The target is a polyketide cyclase.

Target sequence: MAADSQDGADRIVRAKRTISAPAARIFELIADPAKQPDWDGNDNLAEAAEGQRVRSVGDVFTMTITKGVDRANEAVEFAEGELIAWRPSVPGEPAPGHLWRWEIADLGDGTCDVIHTYDWTDLTDTARMERAAATTSEWLERSIDRLAAVAER

Starting minibinder sequence: RESRAIIVHSARRRLRAGEDPAPIIEGLRRLADRSPADRAYLRSFIEDQGERMFSPEILARLERVLE

Backbone model:
């Protein structure tokens, strides 16, 4: 525990909450990139084309962010209804190593525990590290709270 | 090497489905022994979701893995 915490705990940012919606509904809002701008809590995601719903590790989706540039996002973890993670990159370039993850645990009572993670422990791009270090749990909380509001409608 | 998140989520699904826990818990022990980061991930998963997801018996066995 302590060694792992010191090994990069400050480079893993998390937010967690209970959401009163079925796991499949929550997961669909995340796994379909075309739906992500509707619940993004940070005015960061502008649009993604229809037809990019992630279905497996190795799938890549393109997202246009609000400043007008595109990001490619490769799925690196996937378990339908439970787990999805992706690594963003500049299209056509190798991913620098930071990762976004969503984890959903269906509690069996009409609610789910949902954990959102930004993990930059593998980030290799020194120029990006300053932006990564500025990513706070509040950034993640705004998105998870907005996701909950949409999922619970 | 296989993702720690994939390993843990697969184990959770199998335990909740009622599969024999002994080989599943042994697989989680191997994950915890694989690296300090893998052990920390498993501990956080159990702290965040364990009491809500597992019987007290299974939870106690998972906590012993982390000792």
């Amino acid at each position: 525990m302590a060694a792992d915490s010191q090994d990069g705990a400050d480079r893993i940012v998390r937010a967690k909450r209970t959401i009163s919606a079925p796991a499949a509904r929550i997961f669909e809002l995340i796994a379909d990139p075309a739906k992500q701008p509707d619940w993004d809590g940070n005015d960061n995601l502008a649009e993604a084309a229809e037809g990019q719903r992630v279905r497996s590790v190795g799938d890549v989706f393109t997202m246009t962010i609000t400043k007008g540039v595109d990001r490619a996002n490769e799925a690196v973890e996937f378990a339908e209804g439970e787990l999805i993670a992706w690594r963003p990159s500049v299209p056509g370039e190798p991913a620098p190593g930071h990762l976004w993850r969503w984890e959903i645990a269906d509690l069996g009572d009409g609610t789910c525990d949902v954990i959102h993670t930004y993990d930059w422990t593998d980030l290799t791009d020194t120029a990006r590290m300053e932006r990564a270090a500025a990513t706070t749990s509040e950034w993640l909380e705004r998105s998870i709270d907005r996701l909950a509001a949409v999922a619970e409608r | 090497r296989e993702s720690r998140a994939i390993i843990v989520h697969s184990a959770r699904r199998r335990l909740r489905a009622g599969e024999d826990p002994a080989p599943i818990i042994e697989g989680l022990r191997r994950l915890a022994d694989r690296s300090p980061a893998d052990r920390a991930y498993l501990r956080s998963f159990i702290e965040d979701q364990g009491e809500r997801m597992f019987s007290p018996e299974i939870l106690a066995r998972l906590e012993r893995v982390l000792e």

All structures and binding effects here are predicted rather than measured, and they may be mistaken.

## Variant 1

The starting binder is the first template. Its Arg39 has no steady target contact, while its Asp48 forms salt bridges with target Arg14 and Lys16 and rests against Ile115. Is p.Arg39Lys/p.Asp48Phe favourable or unfavourable for binding?

Unfavourable, by prediction, so the template stays. No reliable binding arrangement emerges. Losing the salt bridges is a plausible cause, although neither substitution is tested alone.

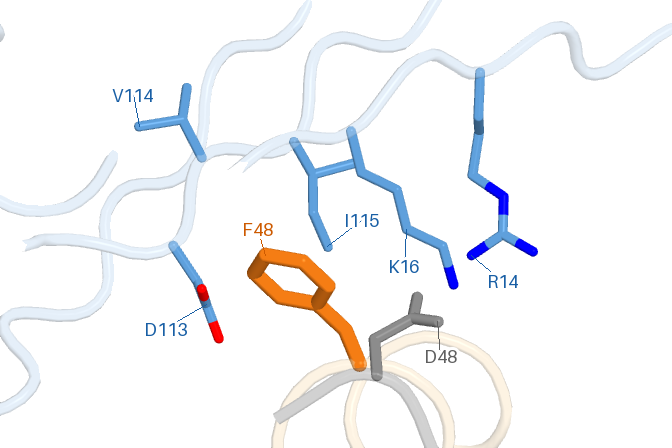
The p.Asp48Phe site, with the old side chain in gray, the new in orange, and target residues including Arg14, Lys16 and Ile115 in blue. Here and below, any dashes link polar atoms that lie close in one sampled model; the text goes by what most predictions agree on, which may be fewer bonds.

## Variant 2

Binder Arg43, in helix 3, makes no lasting contact with the target. Is p.Arg43Ile harmful or helpful?

Harmful, the prediction suggests. Isoleucine finds no partner either, and binder Arg12 loses its contact with target Ala105. The local contacts do not explain the decline.

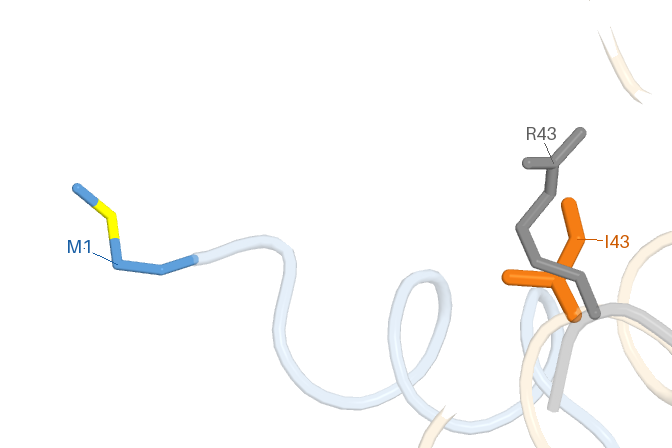
The p.Arg43Ile site with target Met1.

## Variant 3

Binder Ala5, early in helix 1, sits against target Leu83. Should p.Ala5Pro be avoided?

Yes, predicted binding drops sharply. The binder can no longer be placed with confidence. Proline's ring adds bulk and restricts the backbone, which may keep this end of the helix from settling on the target.

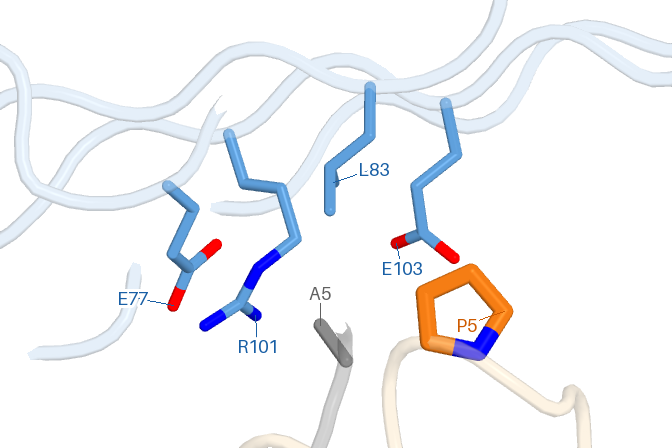
The p.Ala5Pro site with target Glu77, Leu83, Arg101 and Glu103.

## Variant 4

Binder Arg13, in helix 1, only grazes target Glu82. Is p.Arg13Gln favourable or unfavourable?

It is computed to be unfavourable. Glutamine also grazes Glu82, but the binder shifts: its His9 gains a hydrogen bond to that glutamate, and its Arg12 leaves target Ala105. A positive charge may be useful near Glu82 even without close contact.

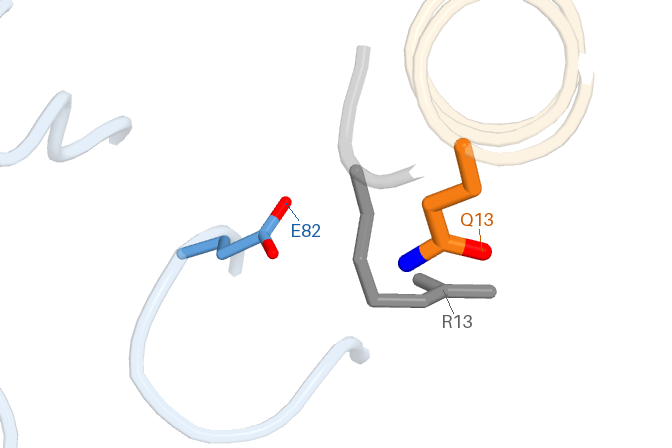
The p.Arg13Gln site with target Glu82.

## Variant 5

Binder Met53, in helix 3, lies against target Ala105. Does p.Met53Leu harm or help?

It helps predicted binding, and this variant becomes the template. Leucine only brushes target Ala105 and Asp106. Binder His9 gains a hydrogen bond to target Glu82, while binder Asp48 loses contact with target Ile115. The less flexible leucine may seat the helix better, but the contacts offer no clear explanation.

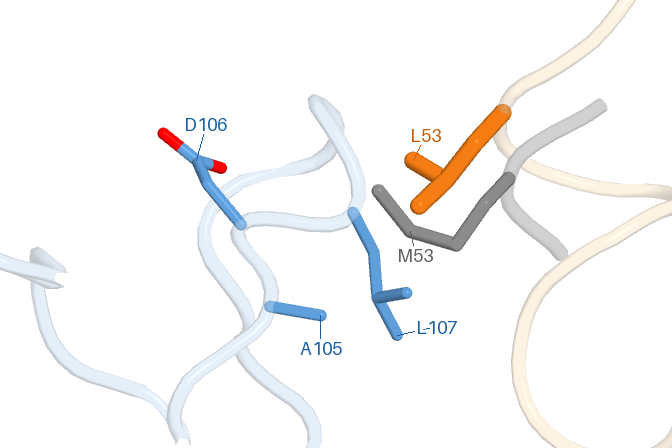
The p.Met53Leu site with target Ala105, Asp106 and Leu107.

## Variant 6

Binder His9, in helix 1, now hydrogen-bonds to target Glu82 and Glu103 and rests on Leu83. Should p.His9Arg be avoided?

Yes, modelled binding falls steeply, and no dependable complex is found. Although arginine complements the glutamates in charge, its long side chain probably fits poorly where a compact ring sits.

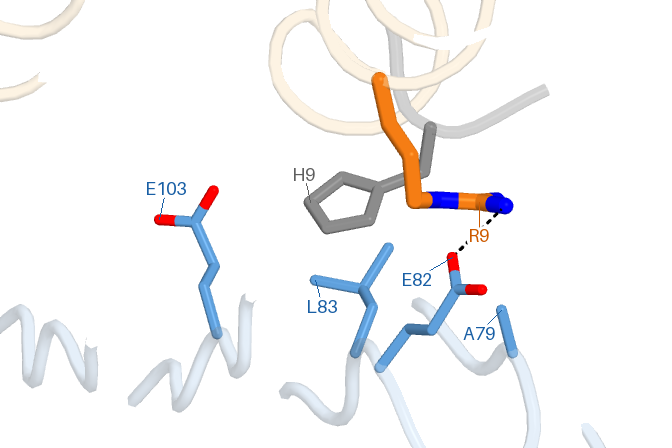
The p.His9Arg site with target Glu82, Leu83 and Glu103.

## Variant 7

In the current template, binder Arg13 forms a salt bridge with target Glu82. Is p.Arg13Leu favourable or unfavourable for binding?

Strongly unfavourable in the prediction, which leaves the binder's placement uncertain. Both glutamine and leucine remove the positive charge, and leucine cannot hydrogen-bond through its side chain either, which may explain its larger penalty.

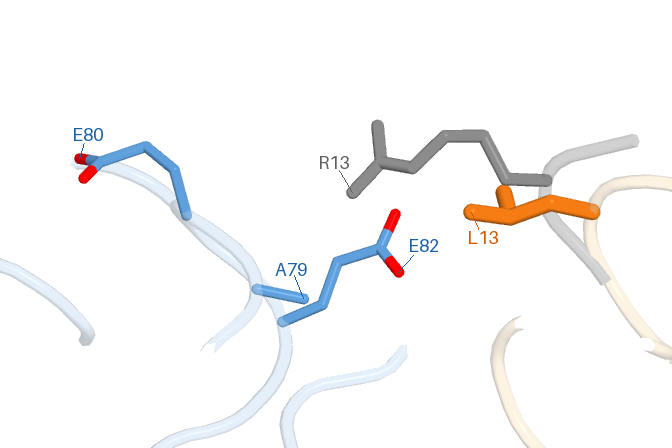
The p.Arg13Leu site with target Ala79, Glu80 and Glu82.

## Variant 8

In helix 3, binder Ser44 just reaches target Arg14, and binder Gln49 contacts target Ala105. Is p.Ser44Met/p.Gln49Phe harmful or helpful?

Helpful, according to the prediction, and both substitutions join the template. Met44 lies along target Arg14, while Phe49 covers target Glu103, Ala105, Asp113 and Ile115. Target Glu82 gains a salt bridge from binder Arg16 but loses its hydrogen bond with binder His9. The larger nonpolar side chains probably bury more of the target's strands, though neither can be credited separately.

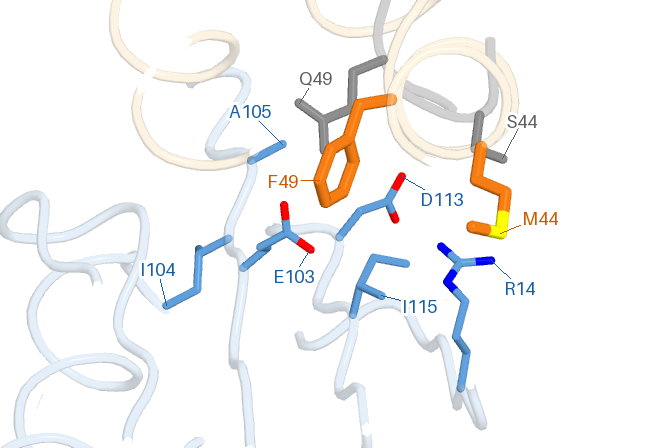
The p.Ser44Met/p.Gln49Phe sites with target Arg14, Glu103, Ala105, Asp113 and Ile115.

## Variant 9

Binder His9 still touches target Glu82, Leu83 and Glu103, hydrogen-bonding to the last. Should p.His9Tyr be avoided?

Not necessarily; it is predicted to be neutral, and the template keeps histidine. Tyrosine stays against Glu82 and Leu83 but gives up Glu103. Binder Arg16 loses its salt bridge, while binder Met44 reaches target Ile12. A ring with a polar group seems acceptable here.

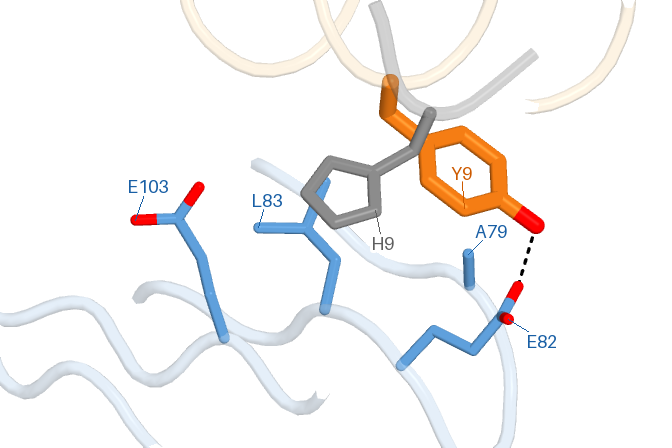
The p.His9Tyr site with target Glu82, Leu83 and Glu103.

## Variant 10

Binder Ala5 now nestles against target Leu83 and Arg101. Is p.Ala5Val favourable or unfavourable?

Very unfavourable, as modelled. Valine keeps both neighbours and adds target Glu103, but binder Ser3 and Ile6 lose their packing against target Glu77, and binder Arg4 loses its salt bridge to target Asp119. The extra bulk probably props the start of helix 1 away from the surface.

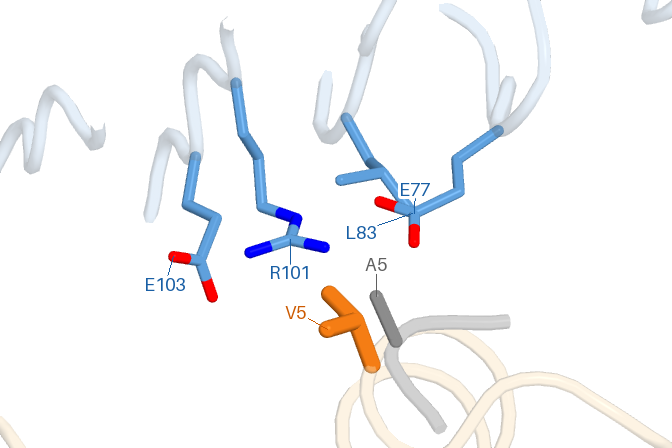
The p.Ala5Val site with target Glu77, Leu83, Arg101 and Glu103.

## Variant 11

Binder Met44 rests against target Arg14. Is p.Met44Asp harmful or helpful?

Markedly harmful to predicted binding. Aspartate hardly reaches Arg14 and forms no salt bridge, and contacts along binder helix 1 rearrange. A long nonpolar side chain lying against the arginine appears to be worth more than an opposite charge on a short one.

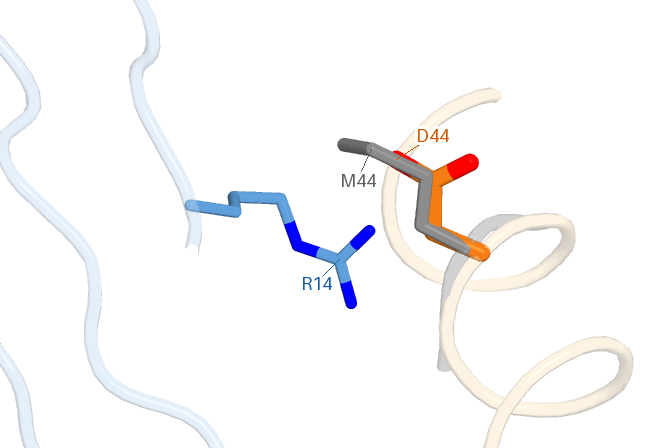
The p.Met44Asp site with target Arg14.

## Variant 12

Binder His9 sits among target Glu82, Leu83 and Glu103, with its hydrogen bond to Glu103. Should p.His9Phe be avoided?

Yes, a large drop in binding is expected. Phenylalanine touches both glutamates but loses Leu83 and the hydrogen bond. Tyrosine is tolerated without that bond, so its loss is not a sufficient explanation. More likely, a wholly nonpolar ring is a poor neighbour for the carboxylates.

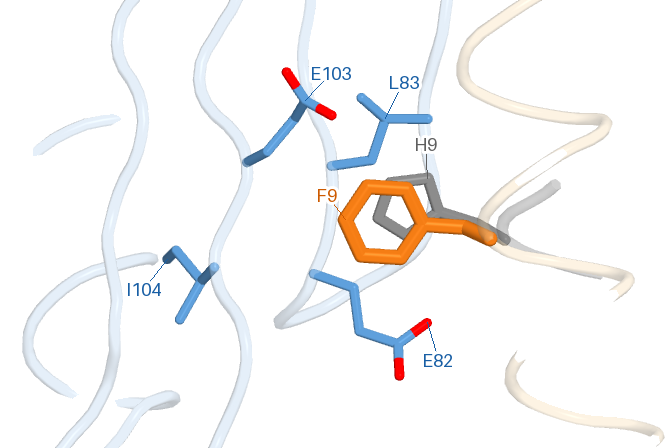
The p.His9Phe site with target Glu82, Leu83 and Glu103.

## Variant 13

Binder Tyr41, in helix 3, leans on target Glu103 and hydrogen-bonds to it. Is p.Tyr41His favourable or unfavourable?

The prediction is strongly unfavourable. Histidine only skims target Arg101 and Glu103. Binder Arg12 also loses its hydrogen bond to the backbone of target Ile104, and binder Arg16 its salt bridge. Histidine is probably too short to stand in for tyrosine's hydroxyl.

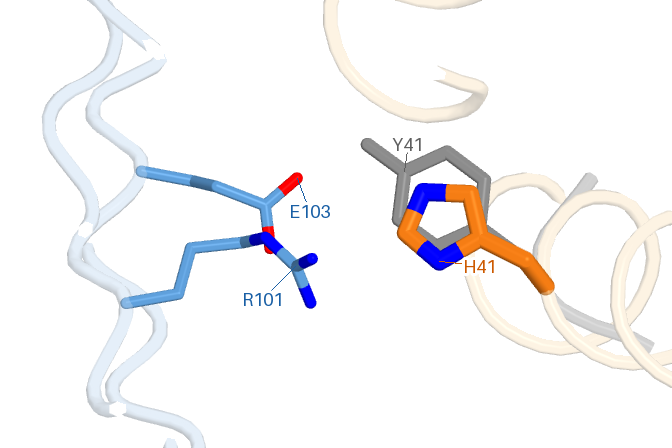
The p.Tyr41His site with target Arg101 and Glu103.

## Variant 14

Binder Ser10, in helix 1, has no consistent partner on the target. Does p.Ser10Asn harm or help?

It is predicted to help, and it enters the template. Asparagine has no steady partner either, yet binder Ala5, Ala40 and Met44 gain contacts with target Glu77, Gly8 and Ile12, respectively. The effect seems indirect, perhaps a small adjustment in how the helices sit.

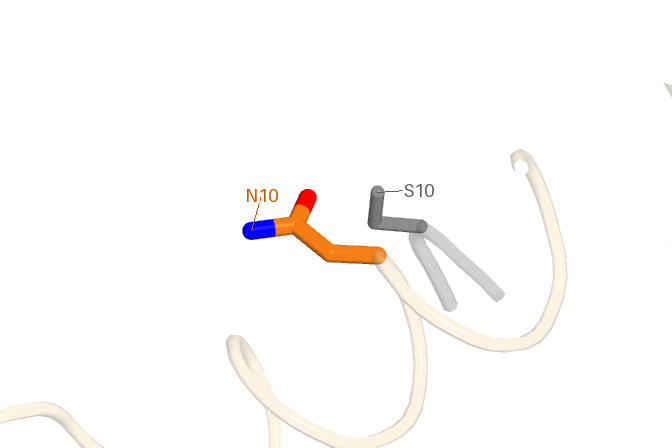
The p.Ser10Asn site, with no target residue near enough to be drawn.

## Variant 15

Binder Arg1, in the opening loop, brushes target Asp122. Binder Tyr41 contacts target Arg101 and hydrogen-bonds to Glu103. Should p.Arg1Tyr/p.Tyr41Arg be avoided?

Yes, computed binding is far weaker. Tyr1 makes no stable contact, while Arg41 touches target Ile12, pairs with Asp119 and hydrogen-bonds to Thr121. The binder shifts, and its Arg4 trades those last two partners for target Glu103. The arginines may be competing, although the two substitutions' effects cannot be separated.

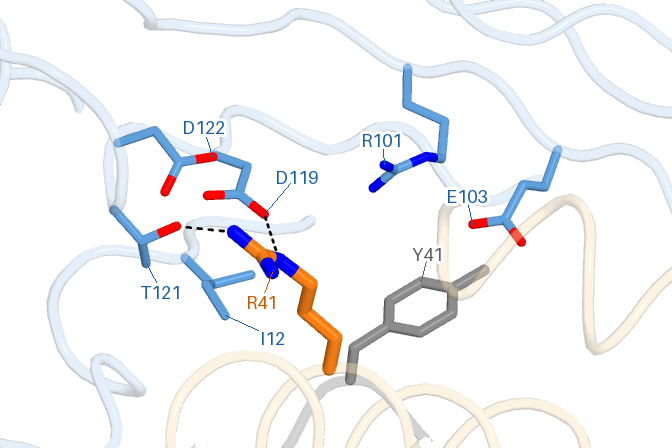
The p.Tyr41Arg site with target Ile12, Arg101, Glu103, Asp119 and Thr121.

## Variant 16

Binder Ala5 is now tucked among target Glu77, Leu83 and Arg101. Is p.Ala5Tyr favourable or unfavourable for binding?

Highly unfavourable, by prediction. Tyrosine contacts target Leu83 and Glu103 and hydrogen-bonds to Arg101, but the binder moves and its Arg4 lets go of target Asp119 and Thr121. As with valine, a larger residue seems to gain local contacts at its neighbours' expense.

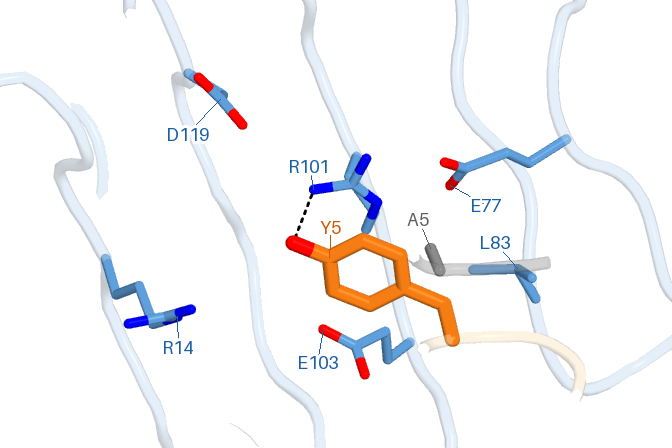
The p.Ala5Tyr site with target Glu77, Leu83, Arg101, Glu103 and Asp119.

## Variant 17

Binder Pro36, in helix 3, lightly touches target Gly8. Is p.Pro36Glu harmful or helpful?

Harmful, as computed. Glutamate finds no steady partner, binder Arg4 loses target Asp119 and Thr121, and binder Ala5 loses target Glu77. Proline's rigidity may help position the helix, since its slight contact explains little.

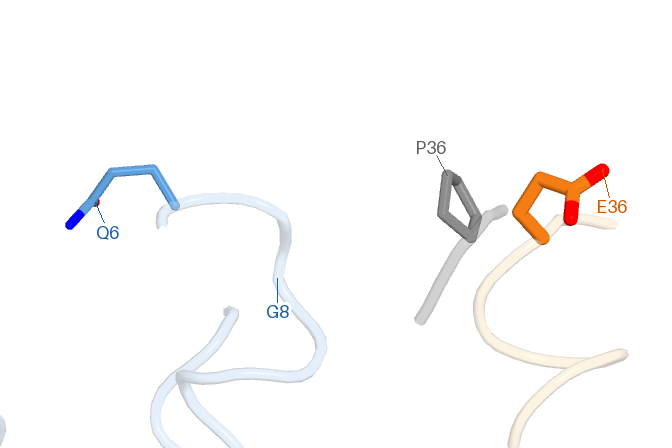
The p.Pro36Glu site with target Gln6 and Gly8.

## Variant 18

Binder Ala5 contacts target Glu77, Leu83 and Arg101, while binder Tyr41 contacts Arg101 and hydrogen-bonds to target Glu103. Should p.Ala5Val/p.Tyr41Ile be avoided?

Yes, predicted binding falls a long way, with no trustworthy arrangement of the complex. Valine alone is very costly in an earlier template and could account for this. Isoleucine removes the ring and hydroxyl, but its share of the loss is unknown.

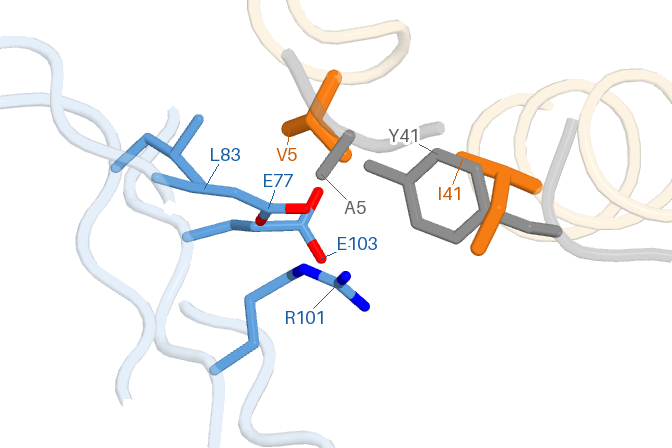
The p.Ala5Val/p.Tyr41Ile sites with target Glu77, Leu83, Arg101 and Glu103.

## Variant 19

Binder Ala37, early in helix 3, rests on target Thr121. Is p.Ala37Pro favourable or unfavourable?

Neither; it looks neutral in the prediction, and the template keeps alanine. Proline retains Thr121 and adds target Gly8. The first turn of a helix often accepts proline, and these target loops apparently leave room for it.

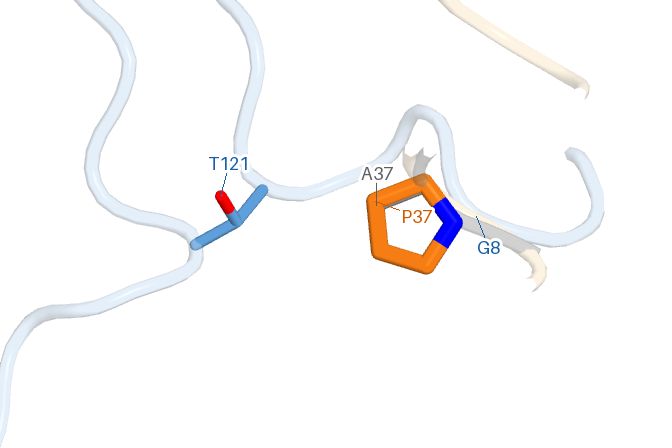
The p.Ala37Pro site with target Gly8 and Thr121.

## What the target wants

The best design is variant 14, which carries p.Ser10Asn/p.Ser44Met/p.Gln49Phe/p.Met53Leu. It is predicted to bind far better than the start, with a confidently modelled interface.

Final sequence: RESRAIIVHNARRRLRAGEDPAPIIEGLRRLADRSPADRAYLRMFIEDFGERLFSPEILARLERVLE

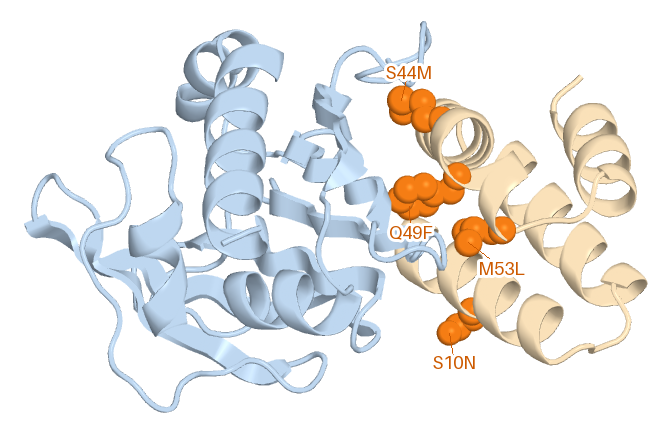
The whole final complex, with the target in pale blue, the binder in pale orange, and side chains that differ from the start as orange spheres.

On binder helix 1, the predictions favour a small alanine at position 5 and a ring with a polar group, histidine or tyrosine, at 9. Positive charge suits the acidic surface nearby: binder Arg4 pairs with target Asp119, binder Arg12 and Arg16 pair with target Glu82, and binder Arg13 is worth keeping. Binder Ser3 and Ile6 hold target Glu77, while asparagine at binder position 10 seems to help indirectly.

On binder helix 3, they favour Tyr41 for its reach to target Glu103, and the nonpolar pair Met44 and Phe49, the first against target Ile12 and Arg14 and the second over the patch around target Ala105 and Ile115. Binder Asp48 and Arg52 supply salt bridges to target Arg14 and Asp113, respectively. Binder Pro36, Arg43 and Leu53 are preferred to the alternatives tried, despite little direct contact.

The predictions argue against proline or added bulk at binder position 5, arginine or phenylalanine at 9, uncharged residues at 13, histidine at 41 and aspartate at 44. A new contact or a matching charge appears to be worth little if it unseats the rest of the interface.